Mutational exploration of a minibinder against an ArsR family regulator

The surface covered by the binder comprised one helix of a bacterial ArsR family transcriptional regulator, the loop leading into it, and neighbouring strands bearing basic side chains. The binder was a helical miniprotein of 81 residues. All structures and outcomes described here were computed predictions, not laboratory measurements.

Target sequence: MPTMLPLLGQDACGLELARPAIEADAAEALALRVKALADPTRLRLLSIVAAAEAGEACVCDLTEPVGLSQPTVSHHLRVLTDAGFLERTKRGTWAYYRLVDGSLDALTARIAAI

Starting binder sequence: GGAGAGDADDADEVRDVVDYLRRNLESTILQIAQNEPEVPVFAEYLEWMLARPLSPEQREFLEEHRAQFRAAVAEVRRLAQ

In silico complex, binder last:
Amino acid sequence: MPTMLPLLGQDACGLELARPAIEADAAEALALRVKALADPTRLRLLSIVAAAEAGEACVCDLTEPVGLSQPTVSHHLRVLTDAGFLERTKRGTWAYYRLVDGSLDALTARIAAI
Amino acid sequence: GGAGAGDADDADEVRDVVDYLRRNLESTILQIAQNEPEVPVFAEYLEWMLARPLSPEQREFLEEHRAQFRAAVAEVRRLAQ
């Protein structure tokens, strides 16, 4: 006699995983980082900050290259900072931003490991 | 992400933006209202700032600025028809 399947009281769709799938909280965290990069202006801001010879850029220097008002640039920089790609430092009256070392590599590795 | 770090940074950012807007009120509103792709981005930022802990003076200013911004956007769109 084949073994009776415990279909009653169980989900009969028996999906078996060869390895752990991403968990909900990890998926939420990953999505926030990906969403932060899903904007052409934010990609340009990241590129400019990463390419700066000093390793950082002031918000005042970023408005002209992207053609946006300073508050709108500040918003984009906040989104990138909250997602962990930029680090904000205040010097006098000006905010400076630098790329968080390894943050893009970590995102790429996490996506590749999905 | 760690727990709620950055409340002091948020307050500093809001103060800086409010100071900028006070100095550049009408020119900033008009600049943004005339650049349609910027409109939803700045609208989102306004709502984020209004959701922060604010002094009564900061809140009053941002609420008035939001009203002025919305009026400017509506006017620019009306003139573009």

Binder helix 1 ran along the target helix and reached R88 and K90 on the target's strands. Helix 2 met the target's S69 and P71, while helix 3 spanned target residues from L68 to R78. Each candidate was made from the best design so far, the incumbent, and compared with it.

The first candidate combined Q31D, I32T and V76L. Binder Q31 and I32, in helix 2, rested against the target's S69, whereas V76 in binder helix 4 had no stable contact. Predicted engagement of the target waned. D31 lost contact, T32 only grazed target S69 and T72, and L76 remained uninvolved, suggesting that shorter polar side chains covered the loop poorly.

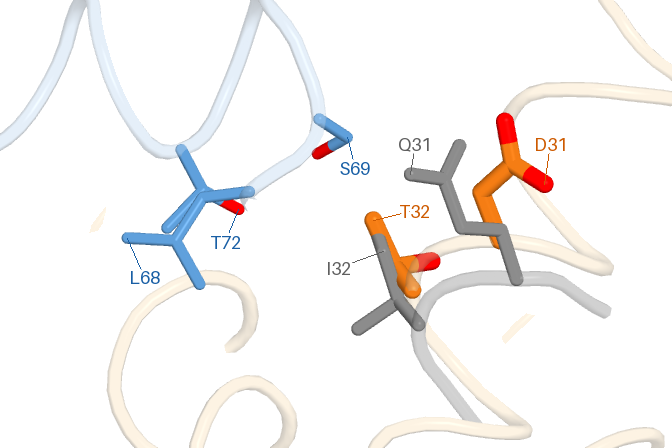
I32T and Q31D beside target L68, S69 and T72, with old side chains gray, new ones orange and target residues blue. These views use one predicted model apiece and draw its polar contacts as dashes; the description keeps to bonds found in a majority of the models.

D16E altered a helix 1 aspartate paired with target R88 and K90, and Y45F a helix 3 tyrosine lying against target P71, S74 and H75. The binder showed a loss in predicted affinity relative to the incumbent. E16 kept its salt bridges, but binder D12 lost its own, and F45 left target S74. The longer acid may have disturbed the charge network, although neither mutation was isolated.

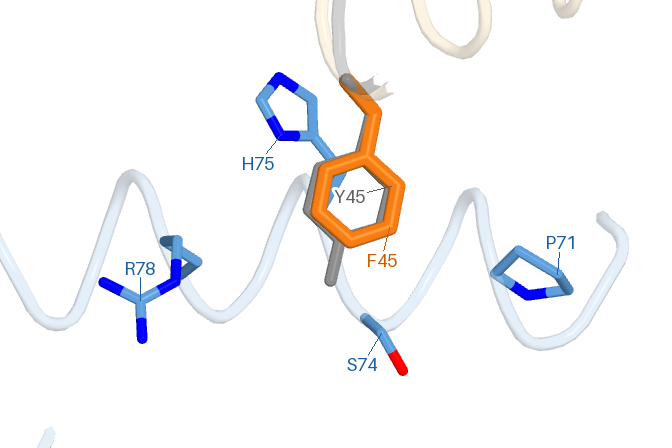
Y45F with target P71, S74, H75 and R78.

E13F and F42H replaced residues touching the target's R78 and P71, respectively. Modelled affinity moved upward, and both mutations were carried forward. F13 reached target R78, R88 and Y97, H42 only brushed P71, and binder Y45 gained a hydrogen bond to target S74. The phenyl ring plausibly offered useful nonpolar surface to the arginine stems and the tyrosine.

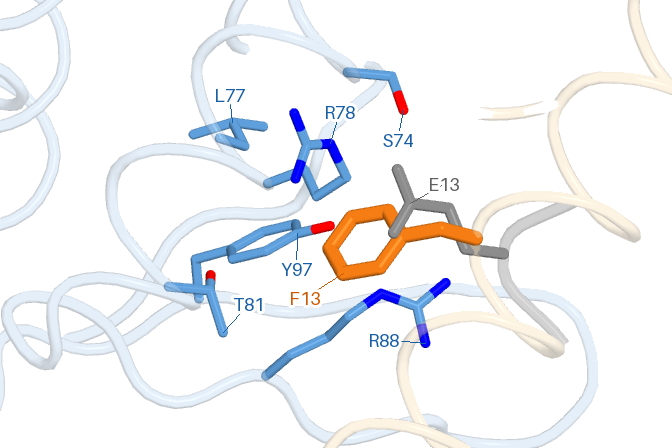
E13F among target residues including R78, R88 and Y97.

R15E reversed a positive charge near the target's K90, while E44A shortened a helix 3 residue resting on target H75. The pair neither helped nor hurt computed binding, and the incumbent stayed. Neither new residue held a contact, and binder V41 left target T72. Either both original side chains were dispensable, or relief of repulsion offset the lost packing.

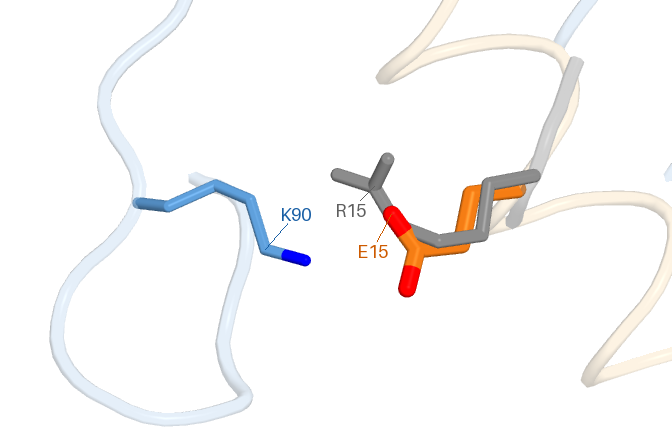
R15E and the target's K90.

I32F, E44W and Y45Q came together. I32 had touched target S69 and E44 target H75, while Y45 lay across target P71, S74 and H75. Predicted engagement waned sharply. The binder could not be placed reliably, so no contacts explained the loss, though crowding by the new aromatic rings was a possibility.

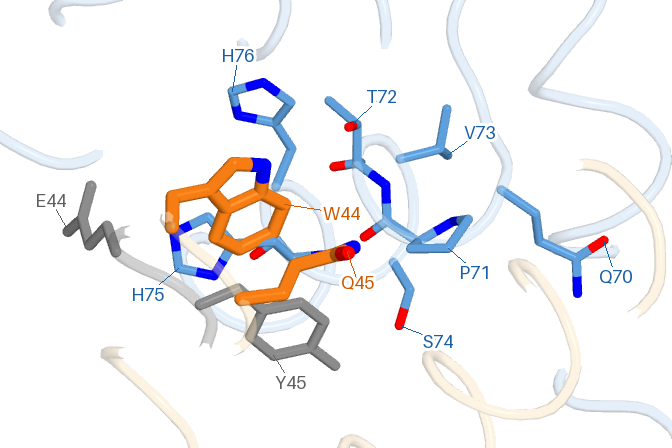
Y45Q and E44W, laid onto the incumbent's pose, along target Q70 to H76.

In helix 1, F13L replaced the ring contacting target R78, R88 and Y97, and V17S a valine that skimmed target P71 and S74. The binder showed a gain in predicted affinity and became the incumbent. L13 retained target R78 and R88, and S17 lightly touched S74. Binder L21 now met target P71 and binder D12 regained its bridge to target K90, although Y45 lost its hydrogen bond. The smaller residue at position 17 may have let the helix settle more favourably, but it was not tested alone.

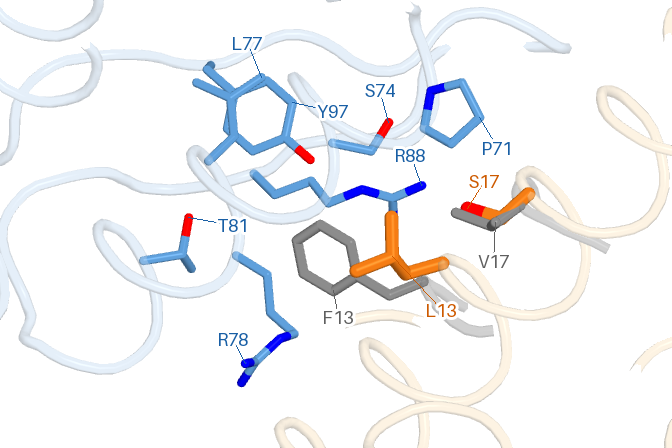
F13L and V17S with target P71, S74, R78, R88 and Y97.

E38W and E44D both fell in helix 3. E38 had lain against target L68 and T72, hydrogen bonding to the S69 backbone and the S69 and T72 side chains, while E44 now hydrogen bonded to target H75. Modelled affinity moved steeply downward, and no dependable pose emerged. A carboxylate suits the exposed amides and hydroxyls at the start of a helix, and tryptophan probably could not substitute for it.

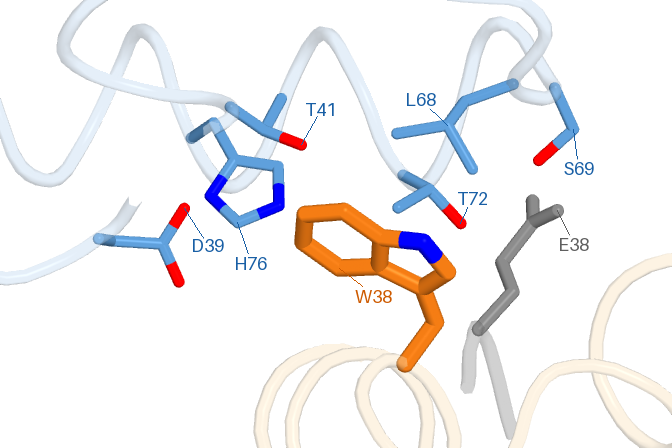
E38W among target residues including L68, S69, T72 and H76.

N35I changed a loop residue that grazed target G67 and L68, and E38S shortened the glutamate bonded to target S69 and T72. Together they greatly hurt computed binding. I35 remained peripheral, S38 only brushed target L68 and T72, and binder H42 and Y45 lost packing against target P71 and S74, respectively. Serine was presumably too short to maintain the hydrogen bonds that positioned helix 3.

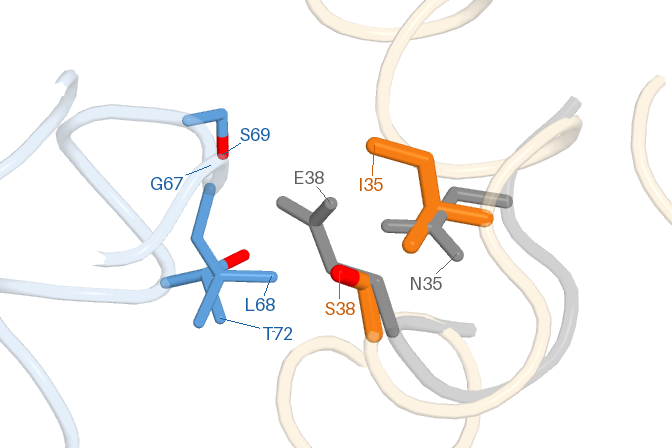
E38S and N35I with target G67, L68, S69 and T72.

L21F and Q31M replaced residues resting on the target's P71 and S69, respectively. Predicted engagement fell markedly. Both new side chains kept those partners, but binder T28 lost target P71 and binder L13 lost target R88. The bulkier phenylalanine may have displaced its neighbours, although the contacts did not clearly explain so large a decline.

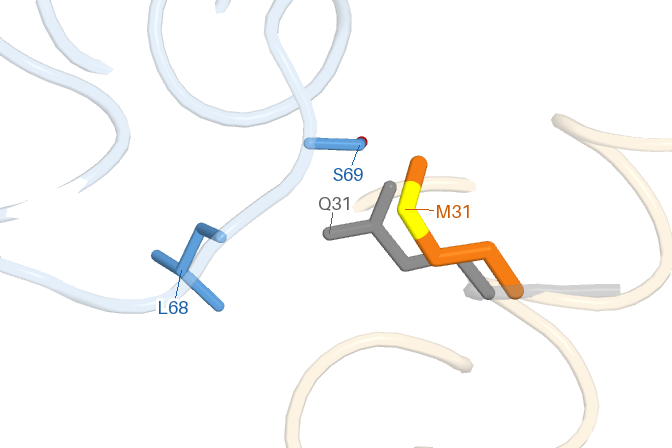
Q31M beside target L68 and S69.

D12E lengthened an acid bridged to target R88 and K90, and E44Y replaced the glutamate bonded to target H75. The binder showed a large loss in expected affinity relative to the incumbent. Its placement was uncertain, so the cause remained open; a large ring may have fitted poorly beside that histidine.

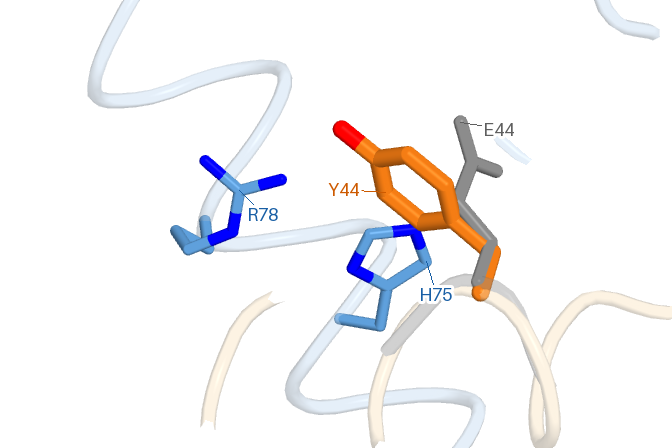
E44Y, laid onto the incumbent's pose, with target H75 and R78.

Y20L and W48D replaced aromatic residues, the first lying on target Q70 and P71 and the second on target R78. Modelled affinity moved far downward, leaving no trustworthy pose. Broad rings pack well against proline and arginine, and losing that surface was a likely cause, though the mutations could not be separated.

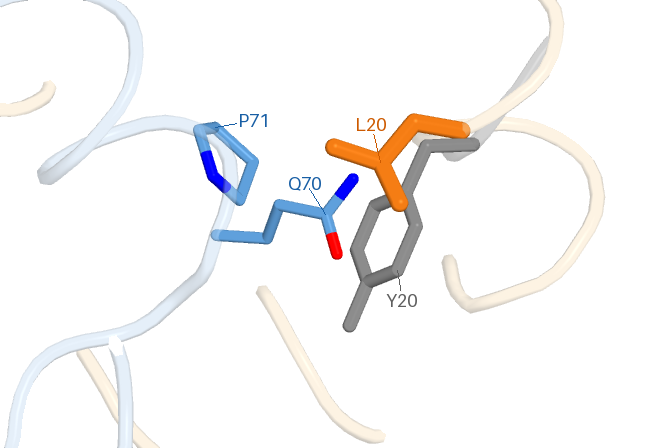
Y20L, laid onto the incumbent's pose, with target Q70 and P71.

Q31Y and E44L altered the binder's contacts with target S69 and H75, respectively. They severely hurt predicted binding. Y31 lay against target L68 and S69 and hydrogen bonded to the G67 backbone, but L44 made no lasting contact and binder L13 left target R88. Added contact at the loop apparently did not make up for losses elsewhere.

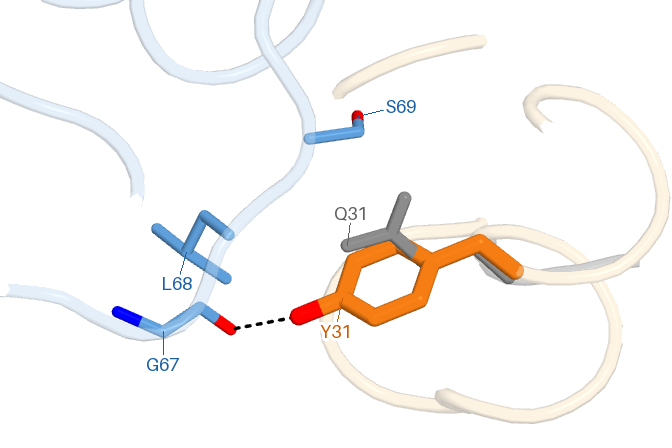
Q31Y beside target G67, L68 and S69.

T28R replaced a helix 2 threonine on target P71, and V41T a helix 3 valine against target T72 and H76. Computed engagement weakened greatly. T41 kept its partners, but R28 found none, and binder Q31, H42 and Y45 all lost packing. Binder D9 gained a salt bridge to target R88, and binder N35 a hydrogen bond to the target's G67 backbone. Close fit around the proline seemed to matter more than these outlying polar contacts.

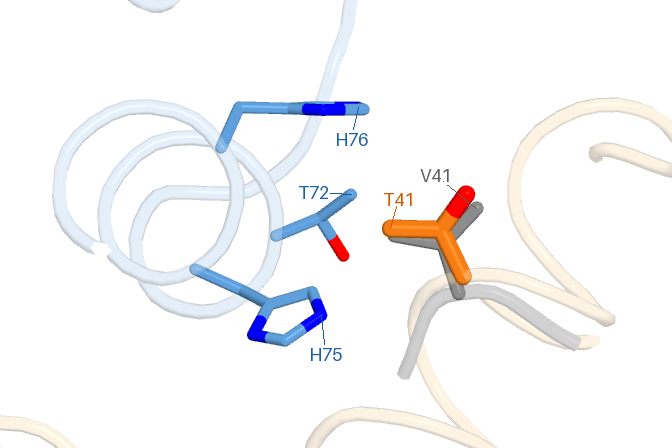
V41T with target T72, H75 and H76.

N35F enlarged the loop residue skimming target G67 and L68, while E44K reversed the charge beside target H75. The binder showed a steep loss in predicted affinity. No reliable pose was available to explain it, although lysine could not have accepted a hydrogen bond as glutamate can.

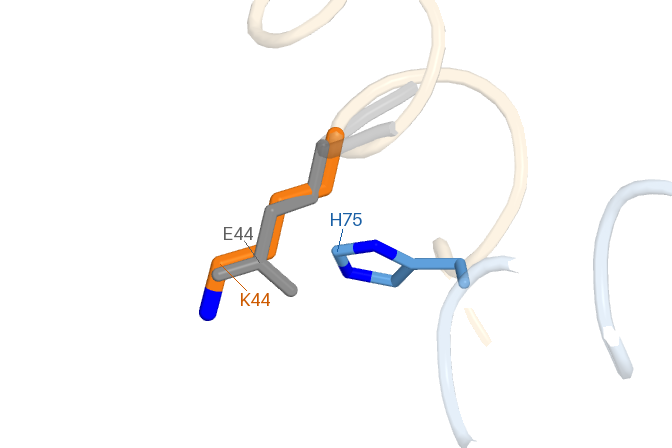
E44K, laid onto the incumbent's pose, beside target H75.

L13E, S27A and I32V were combined next. L13 had touched target R78 and R88, S27 in helix 2 had no stable partner, and I32 rested on target S69. Expected affinity moved downward. E13 kept only target R78, A27 made no contact, and V32 merely grazed target S69 and T72. Reduced nonpolar packing at positions 13 and 32 was the likely reason.

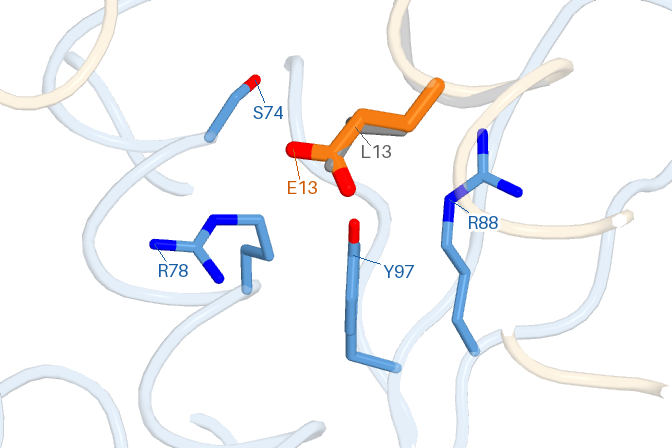
L13E with target S74, R78, R88 and Y97.

Another candidate carried D12E, L13F and Y45H. D12 had bridged target R88 and K90, L13 had touched target R78 and R88, and Y45 had covered target P71, S74 and H75. The combination helped computed binding and became the incumbent. E12 bridged only target R88, F13 lay on target S74 and R78, and H45 retained target P71 and H75. Binder D16 and I32 gained packing against target K90 and P71, respectively, while binder R15 no longer approached K90 and binder E44 loosened from H75. The interface appeared to have resettled as a whole, with no single mutation demonstrably responsible.

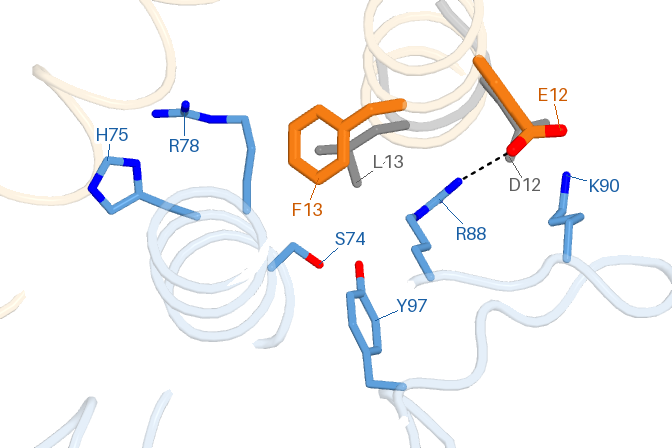
L13F and D12E among target residues including S74, R78, R88 and K90.

F13I replaced the ring on target S74 and R78, and E44D shortened a residue now only brushing target H75. Predicted engagement waned steeply. I13 touched target R78 and R88, D44 remained marginal, and binder E38 gained packing on target S69, but binder L21 and I32 both lost target P71. Branching near the backbone at position 13, or aspartate's weak helix propensity, may have shifted the binder.

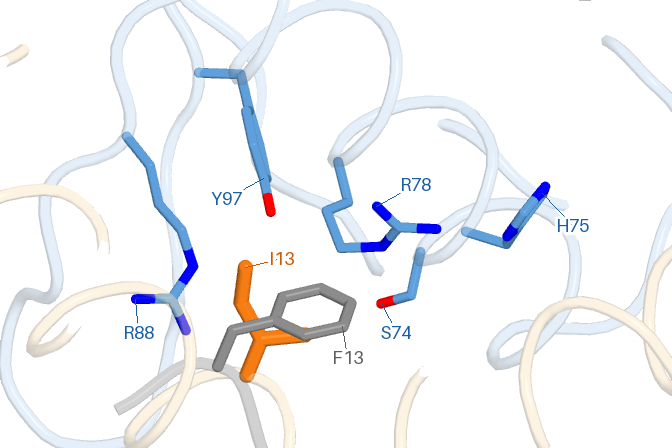
F13I among target residues including S74, R78 and R88.

E38M replaced the carboxylate bonded to target S69 and T72, and V41K the valine seated among target T72, H75 and H76. The binder showed a large loss in modelled affinity and could not be placed with confidence. Lost hydrogen bonds and a charge forced into a packed site were both plausible causes.

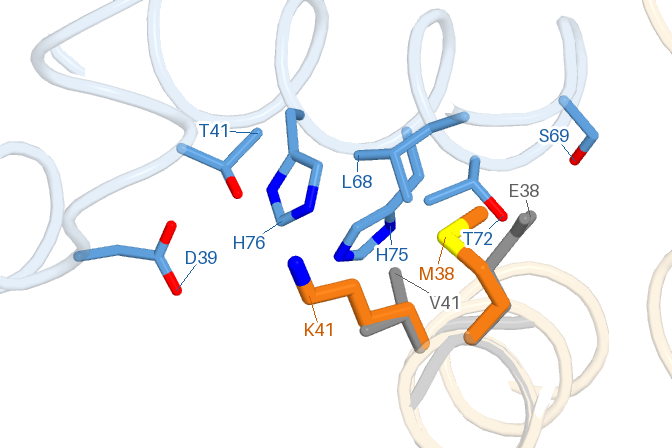
E38M and V41K, laid onto the incumbent's pose, with target S69, T72, H75 and H76.

The best design overall was therefore the candidate produced by D12E, L13F and Y45H. It differed from the start by D12E, E13F, V17S, F42H and Y45H, and was predicted to bind far better, with a confidently modelled interface, although binder D10 lay near the like charge of target D82.

Final binder sequence: GGAGAGDADDAEFVRDSVDYLRRNLESTILQIAQNEPEVPVHAEHLEWMLARPLSPEQREFLEEHRAQFRAAVAEVRRLAQ

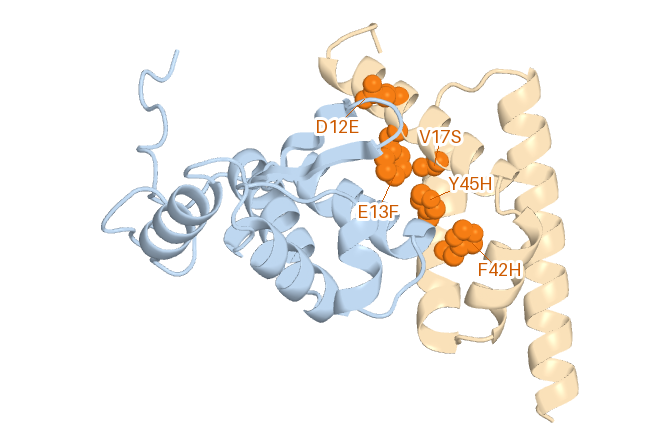
The final complex, with the target pale blue, the binder pale orange and side chains that differ from the start as orange spheres.

The predictions favoured a binder with glutamate at position 38 to hydrogen bond to target S69 and T72, and a compact nonpolar valine at 41. They favoured close packing around target S69 and P71 by binder Y20, L21, T28, Q31 and I32, with histidines accommodated at 42 and 45 and a small serine at 17. Target R78 was best covered by phenylalanine or leucine at binder position 13 together with W48, and target R88 and K90 by acids at binder positions 12 and 16. Binder position 44 tolerated alanine, whereas every candidate with a bulky residue, lysine or aspartate there fared much worse. The predictions also argued against replacing E38, removing the rings at 20 and 48, or introducing positive charge at 28 or 41. Because every candidate carried several mutations, these preferences remained inferences from combinations.